# Side-chain changes in a minibinder against a GNAT family acetyltransferase

The target was an acetyltransferase of the GNAT family from Actinomycetes. Its binding site lay mostly in loops, with an adjoining helix, and mixed hydrophobic and charged side chains.

Target sequence: MNGPYEDERTRAGAESDAGTDPGTERGARSRLEVCPPLGDAALNTLFAAAWPGHEPTDFGARLRHSLLWVAAFRGEELTGFVNVVGDGGVHAFVLDTTVHPSARRRGLGVRLVRRAADEARRAGARWLHVDYEPHLTGFYERCGFAPTAAGLRRLG

Starting sequence of the 68-residue binder: FEEIFKIDPEALTTEEKIEFARMVYAMIEEVKAKLAAGGAGDPVLQDQLRRLEALDKELGELISDDQF

Backbone model:
Amino acid sequence: MNGPYEDERTRAGAESDAGTDPGTERGARSRLEVCPPLGDAALNTLFAAAWPGHEPTDFGARLRHSLLWVAAFRGEELTGFVNVVGDGGVHAFVLDTTVHPSARRRGLGVRLVRRAADEARRAGARWLHVDYEPHLTGFYERCGFAPTAAGLRRLG
Amino acid sequence: FEEIFKIDPEALTTEEKIEFARMVYAMIEEVKAKLAAGGAGDPVLQDQLRRLEALDKELGELISDDQF
Repeated sequence: MNGPYEDERTRAGAESDAGTDPGTERGARSRLEVCPPLGDAALNTLFAAAWPGHEPTDFGARLRHSLLWVAAFRGEELTGFVNVVGDGGVHAFVLDTTVHPSARRRGLGVRLVRRAADEARRAGARWLHVDYEPHLTGFYERCGFAPTAAGLRRLG
Repeated sequence: FEEIFKIDPEALTTEEKIEFARMVYAMIEEVKAKLAAGGAGDPVLQDQLRRLEALDKELGELISDDQF
């Protein structure tokens, strides 16, 4: 069965980046930080750039529910983000994998999710879950996920 | 069936690629069901599946590049 719904946490990105040289300012590698302080302004700027139709969001409220998050920075600019939720048991869930258009096509999404997986393991999780439409199977397999049956029920 | 292979995925917007990928995935599931229902040796169904899976992989790579 196909995933019949668009993942509301992940909207289509605006653009592919054409022909970037390694080593240019735009090619500089982002560094990863685990659970850095993040304000709503930085996160809303990132999400607005990454996802068409993004509406201003209270990320502070969301992050109070997170087990952990990983952010990517180029200098002081937030270039990537991934959220992990869990209840302190052995299951945790990846949400909101997001990469700024200027930092795409450089493996940053895979780096973010792999680091989040390692940090979730250190926090005590034994199983990491992610929900995605089937066309992203290759991406999440590169992040270490194996496909399995799952259920999604619309509540609203 | 052959009409979907005339579409150039690189000419599509990201949203159009996603819609196309959803359609291709549904077609893959239909062909898999036919293979499971007694068509396992059918070379036409096997070829259809191979071609659809290649297109699905191409679309997934393009969409992933557009987003990550």

At the start, binder helix 2 lay against target E133, P134 and H135, while the end of helix 3 and the terminal residue reached target W51, T97, R104, R105, L136 and F139. All structures and binding outcomes were computed, not measured. Each trial made one change to the best design so far, called the template.

## Trial 1: F68M

The binder's terminal F68, which rested against target T97, L136 and F139, became methionine. Predicted affinity fell sharply relative to the template. The variant could not be placed reliably on the target, suggesting that a flexible hydrophobic chain was no substitute for the ring.

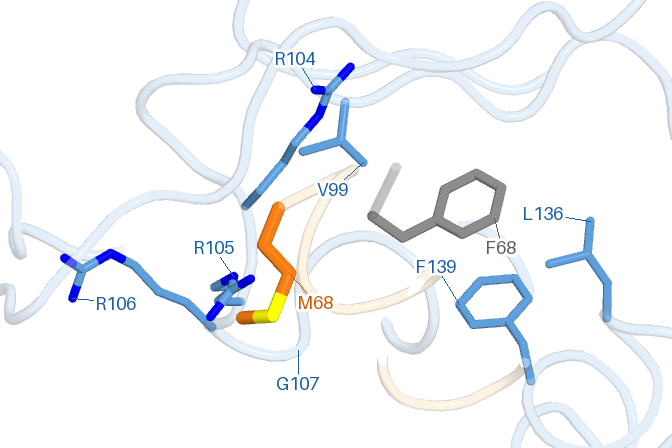
F68M overlaid on the earlier pose near target V99, L136 and F139, with the old side chain gray, the new one orange and target residues blue. Each close-up shows one of several predicted models, with close polar atoms joined by dashes; the text counts only contacts that most of the models share.

## Trial 2: F68K

Lysine replaced the same ring beside target T97, L136 and F139. According to the structural model, this greatly decreased binding. No dependable binding geometry emerged, plausibly because a charged amine is costly to bury among nonpolar groups.

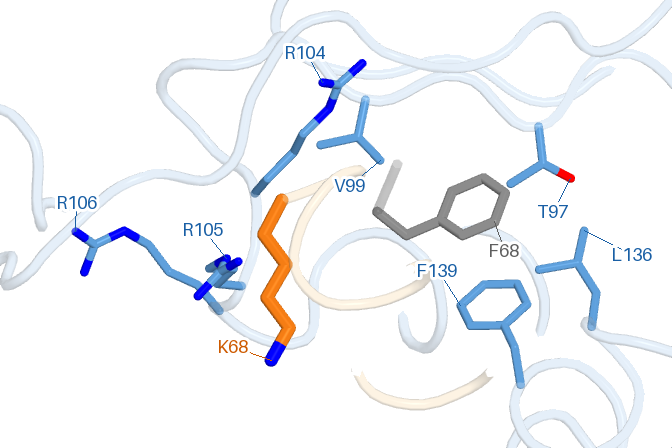
F68K overlaid on the earlier pose near target T97, V99, L136 and F139.

## Trial 3: I18V

Binder I18, which touched target H135 from helix 2, was shortened to valine. The variant's computed affinity came out far behind the template's. Its placement was uncertain, so contacts could not explain why one methylene group mattered so much, although the starting design may have had little hold on H135 to spare.

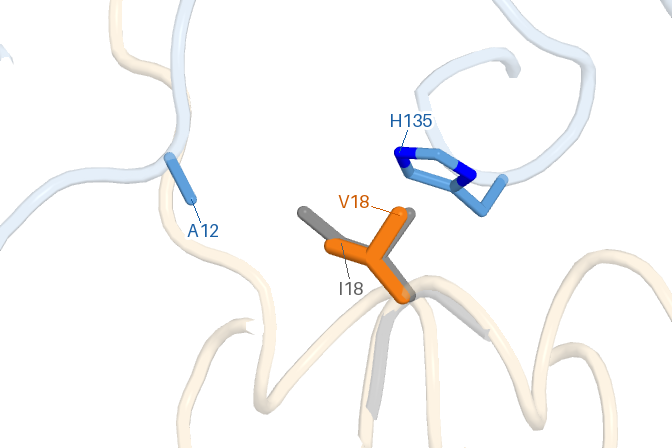
I18V overlaid on the earlier pose near target A12 and H135.

## Trial 4: Q67L

At the end of binder helix 3, Q67 lay against target W51 and made a backbone hydrogen bond to target R104. With leucine there, the modelled interaction gained strength, and the variant became the template. Both contacts persisted. Leucine probably suited the tryptophan's nonpolar face better than an amide, which gives up favorable interactions with water when buried.

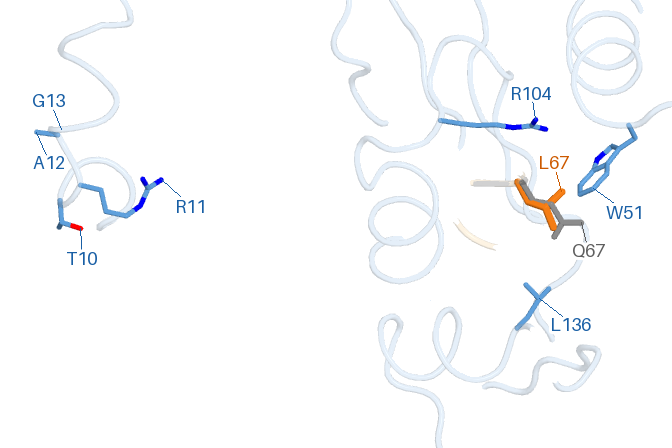
Q67L with target W51, R104 and L136.

## Trial 5: D66Y

Tyrosine replaced D66 in binder helix 3, which formed a salt bridge with target R105 and a backbone hydrogen bond to target R104. The predicted verdict was a severely impaired binder. Y66 kept the backbone bond and met target G13 and S16, but these small residues apparently could not make up for the lost charge pair.

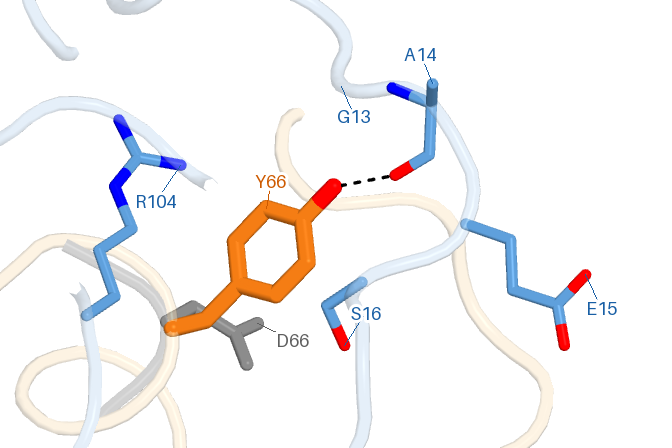
D66Y with target G13, S16 and R104, the old binder overlaid on the new pose.

## Trial 6: S64E

Binder S64 in helix 3, which only grazed target L136, F139 and R142, became glutamate. The variant was expected to bind less avidly than the template. E64 contacted F139 and paired with R142, and binder F68 gained a backbone hydrogen bond to target R105. However, binder D66 lost its salt bridge to R105, which may have outweighed those gains.

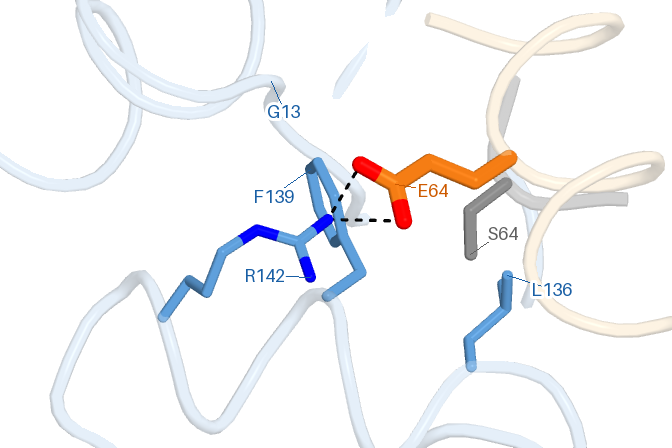
S64E with target L136, F139 and R142.

## Trial 7: D56F

Phenylalanine replaced binder D56, a helix 3 residue with no lasting target contact. Predicted affinity increased, and D56F joined Q67L in the template. The ring settled against target P134 and H135, while binder I18 lost its close contact with H135. Proline and histidine both offer faces that suit an aromatic partner, so covering them probably supplied the gain.

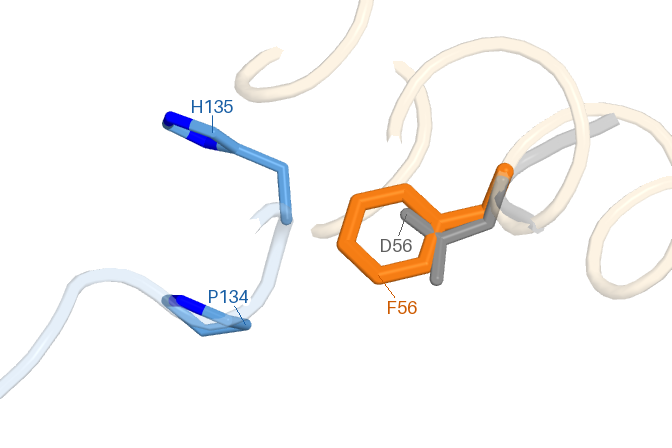
D56F with target P134 and H135, the old binder overlaid on the new pose.

## Trial 8: E61Q

Binder E61 in helix 3, then in a salt bridge with target R142, became glutamine. In the model, binding was essentially unaffected, and the template kept E61. Q61 hydrogen-bonded to R142, suggesting that a neutral polar partner was sufficient for this arginine.

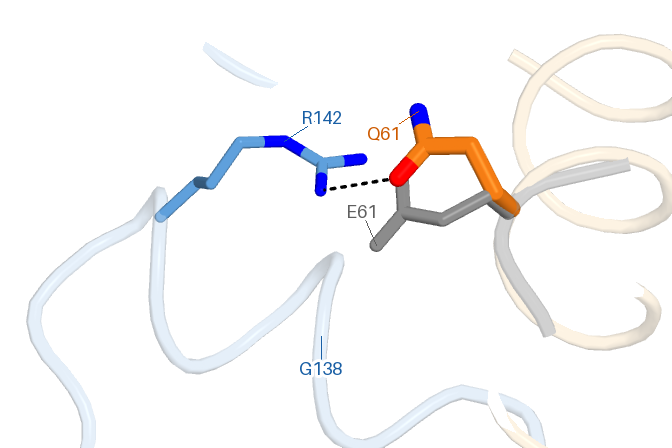
E61Q with target G138 and R142.

## Trial 9: F56H

Histidine replaced binder F56, which covered target P134 and H135. Computed affinity came out about even, so the template was retained. H56 reached both residues, and a more polar flat ring seemed to serve equally well.

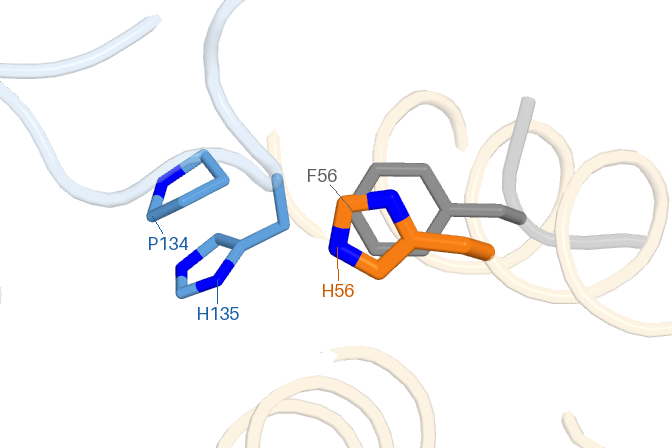
F56H with target P134 and H135.

## Trial 10: F56L

The same phenylalanine over target P134 and H135 became leucine. The modelled interaction kept roughly the template's strength, and F56 stayed. The binder shifted, with L56 touching H135 alone. Aromaticity thus appeared optional, provided that a sizeable side chain reached H135.

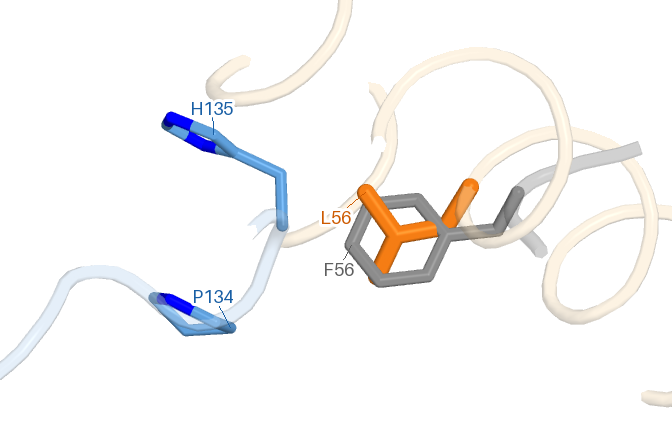
F56L with target P134 and H135.

## Trial 11: D65A

Binder D65, which leaned on target R105 from helix 3, was trimmed to alanine. The prediction was a roughly equivalent binder, and the change was not adopted. A65 still touched R105 in a shifted pose, implying that this carboxylate contributed little.

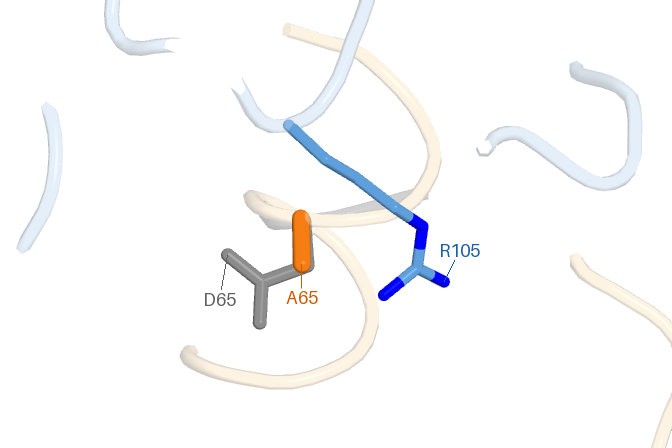
D65A with target R105.

## Trial 12: F68K

Lysine again replaced binder F68, which in the current template contacted target T97, V99, L136 and F139. The variant was expected to bind far less avidly. Once more it had no reliable placement, so L67 and F56 apparently could not offset exchanging this ring for a charge.

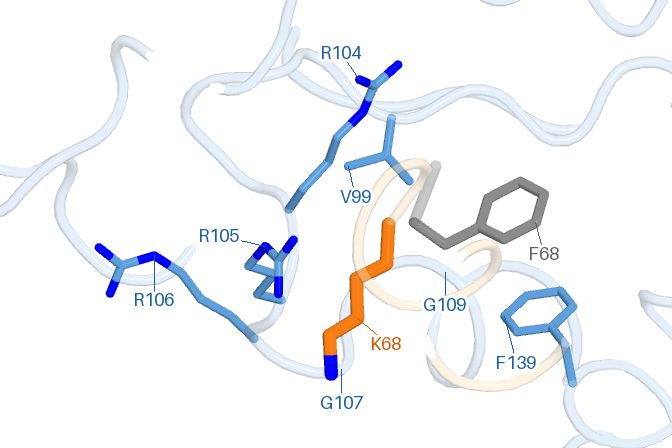
F68K overlaid on the earlier pose near target V99, R105 and F139.

## Trial 13: R22I

Isoleucine replaced R22 in binder helix 2, the salt-bridge partner of target E133. Predicted affinity decreased relative to the template. I22 made no persistent target contact, and although binder D65 gained a salt bridge to target R105, this seemingly did not repay the loss at E133.

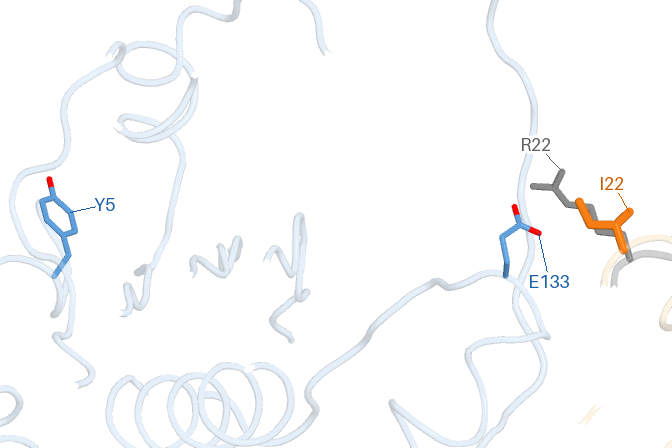
R22I with target Y5 and E133.

## Trial 14: F68I

Binder F68, seated among target T97, V99, L136 and F139, became isoleucine. Its computed affinity trailed the template's by a wide margin. Of those partners I68 kept only F139, and it also met target A12, G13, A14 and G109. Both I68 and binder D65 made backbone hydrogen bonds to target R105. The branched chain probably could not fill the space that suited a flat ring, and its new contacts seemed a poor exchange.

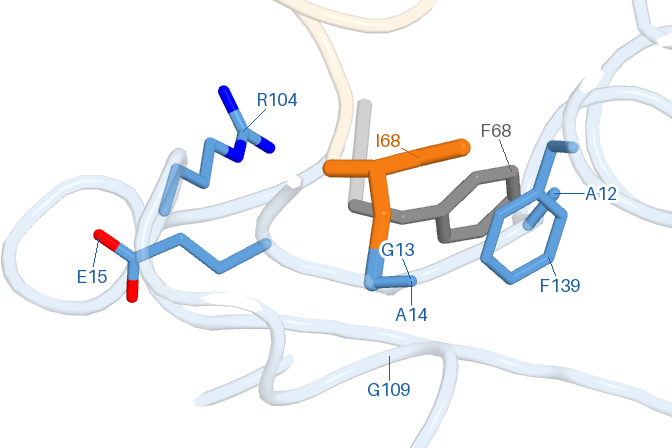
F68I with target A12, G13, A14, G109 and F139.

## Trial 15: A21L

Binder A21, which met target H135 from helix 2, was enlarged to leucine. The predicted result was a greatly impaired binder. L21 reached target P134 and H135, and binder I18 regained H135. Binder S64 also gained a hydrogen bond to target R142, and binder D65 a salt bridge to target R105. Yet binder F56 lost H135, suggesting that leucine crowded a surface that was already well covered.

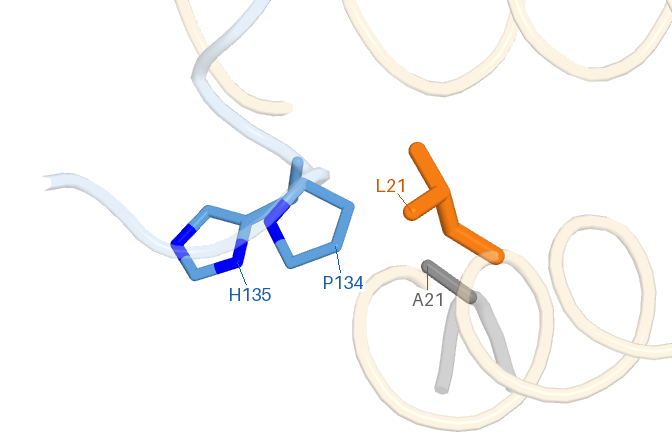
A21L with target P134 and H135.

## Trial 16: R22Y

Tyrosine replaced binder R22, which paired with target E133. The structural model indicated decreased binding. Y22 hydrogen-bonded to E133 and lay against both it and target H135. Together with R22I, this suggested that neutral contacts did not replace a positive charge opposite the glutamate.

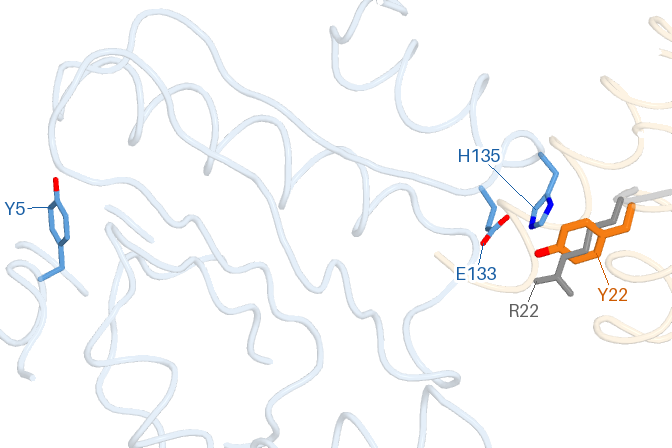
R22Y with target Y5, E133 and H135.

## Trial 17: S64L

Binder S64, in light contact with target H135, L136, F139 and R142, became leucine. The modelled interaction lost much of the template's strength. L64 lay against target L136, G138 and F139, contacts that did not themselves explain the loss. Since glutamate also fared worse than serine, a small residue here may let helix 3 seat properly.

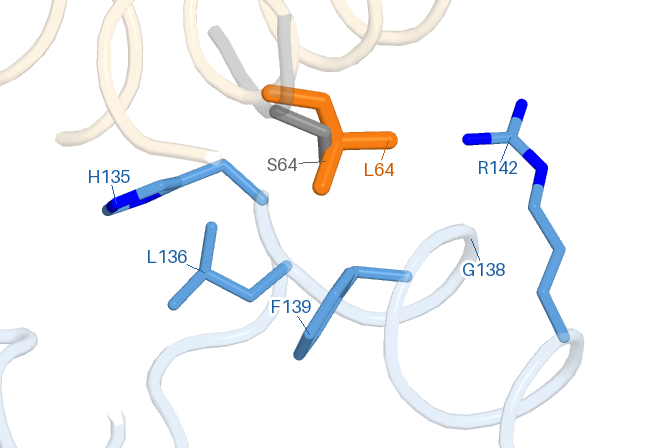
S64L with target L136, G138, F139 and R142.

## Trial 18: I18T

Threonine replaced binder I18, which by then only brushed target E8 and H135. The variant was expected to bind much as before, and the template kept I18. T18 skimmed H135. The contrast with I18V may reflect the different template, in which F56 covered H135, although valine was not retested there.

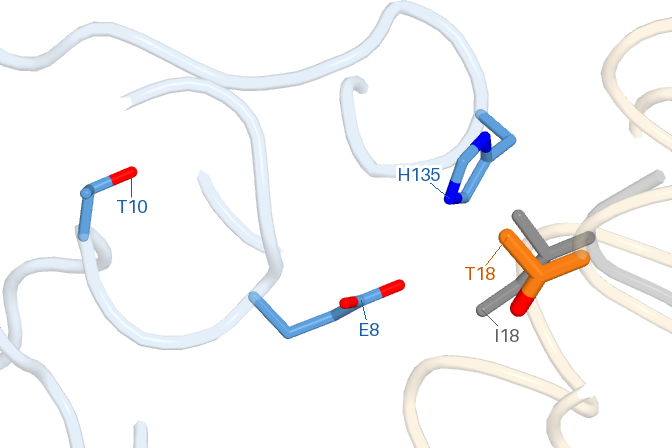
I18T with target E8, T10 and H135.

## The final design

The best design carried Q67L and D56F. It was predicted to bind far better than the starting design, and its interface was modelled with confidence.

Final binder sequence: FEEIFKIDPEALTTEEKIEFARMVYAMIEEVKAKLAAGGAGDPVLQDQLRRLEALFKELGELISDDLF

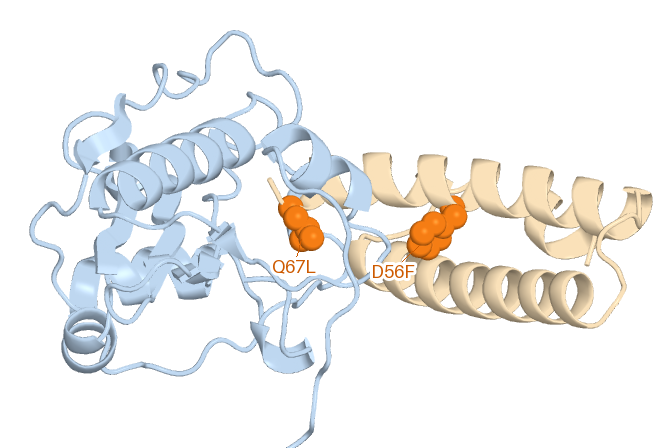
The final complex, with the target pale blue, the binder pale orange and the changed side chains F56 and L67 as orange spheres.

## What the target wants from a binder

The predictions favored nonpolar contacts in two regions. At the binder's C terminus, they called for phenylalanine at 68 against target T97, V99, L136 and F139, and preferred leucine at 67 against target W51. At target P134 and H135, they favored a sizeable side chain at binder position 56, where phenylalanine, histidine and leucine served alike, together with a small alanine at 21. Binder Y25 and I63 also touched this loop but were never varied.

Among charged contacts, the predictions favored binder R22 opposite target E133 and binder D66 opposite target R105. They tolerated glutamine at binder position 61, alanine at 65 and, in the final template, threonine at 18. They argued against replacing F68, even with hydrophobic methionine or isoleucine, against giving up the salt bridges at 22 and 66, and against shortening I18 in the starting design. Enlarging A21 or S64 was also disfavored, even when the larger side chain added contacts.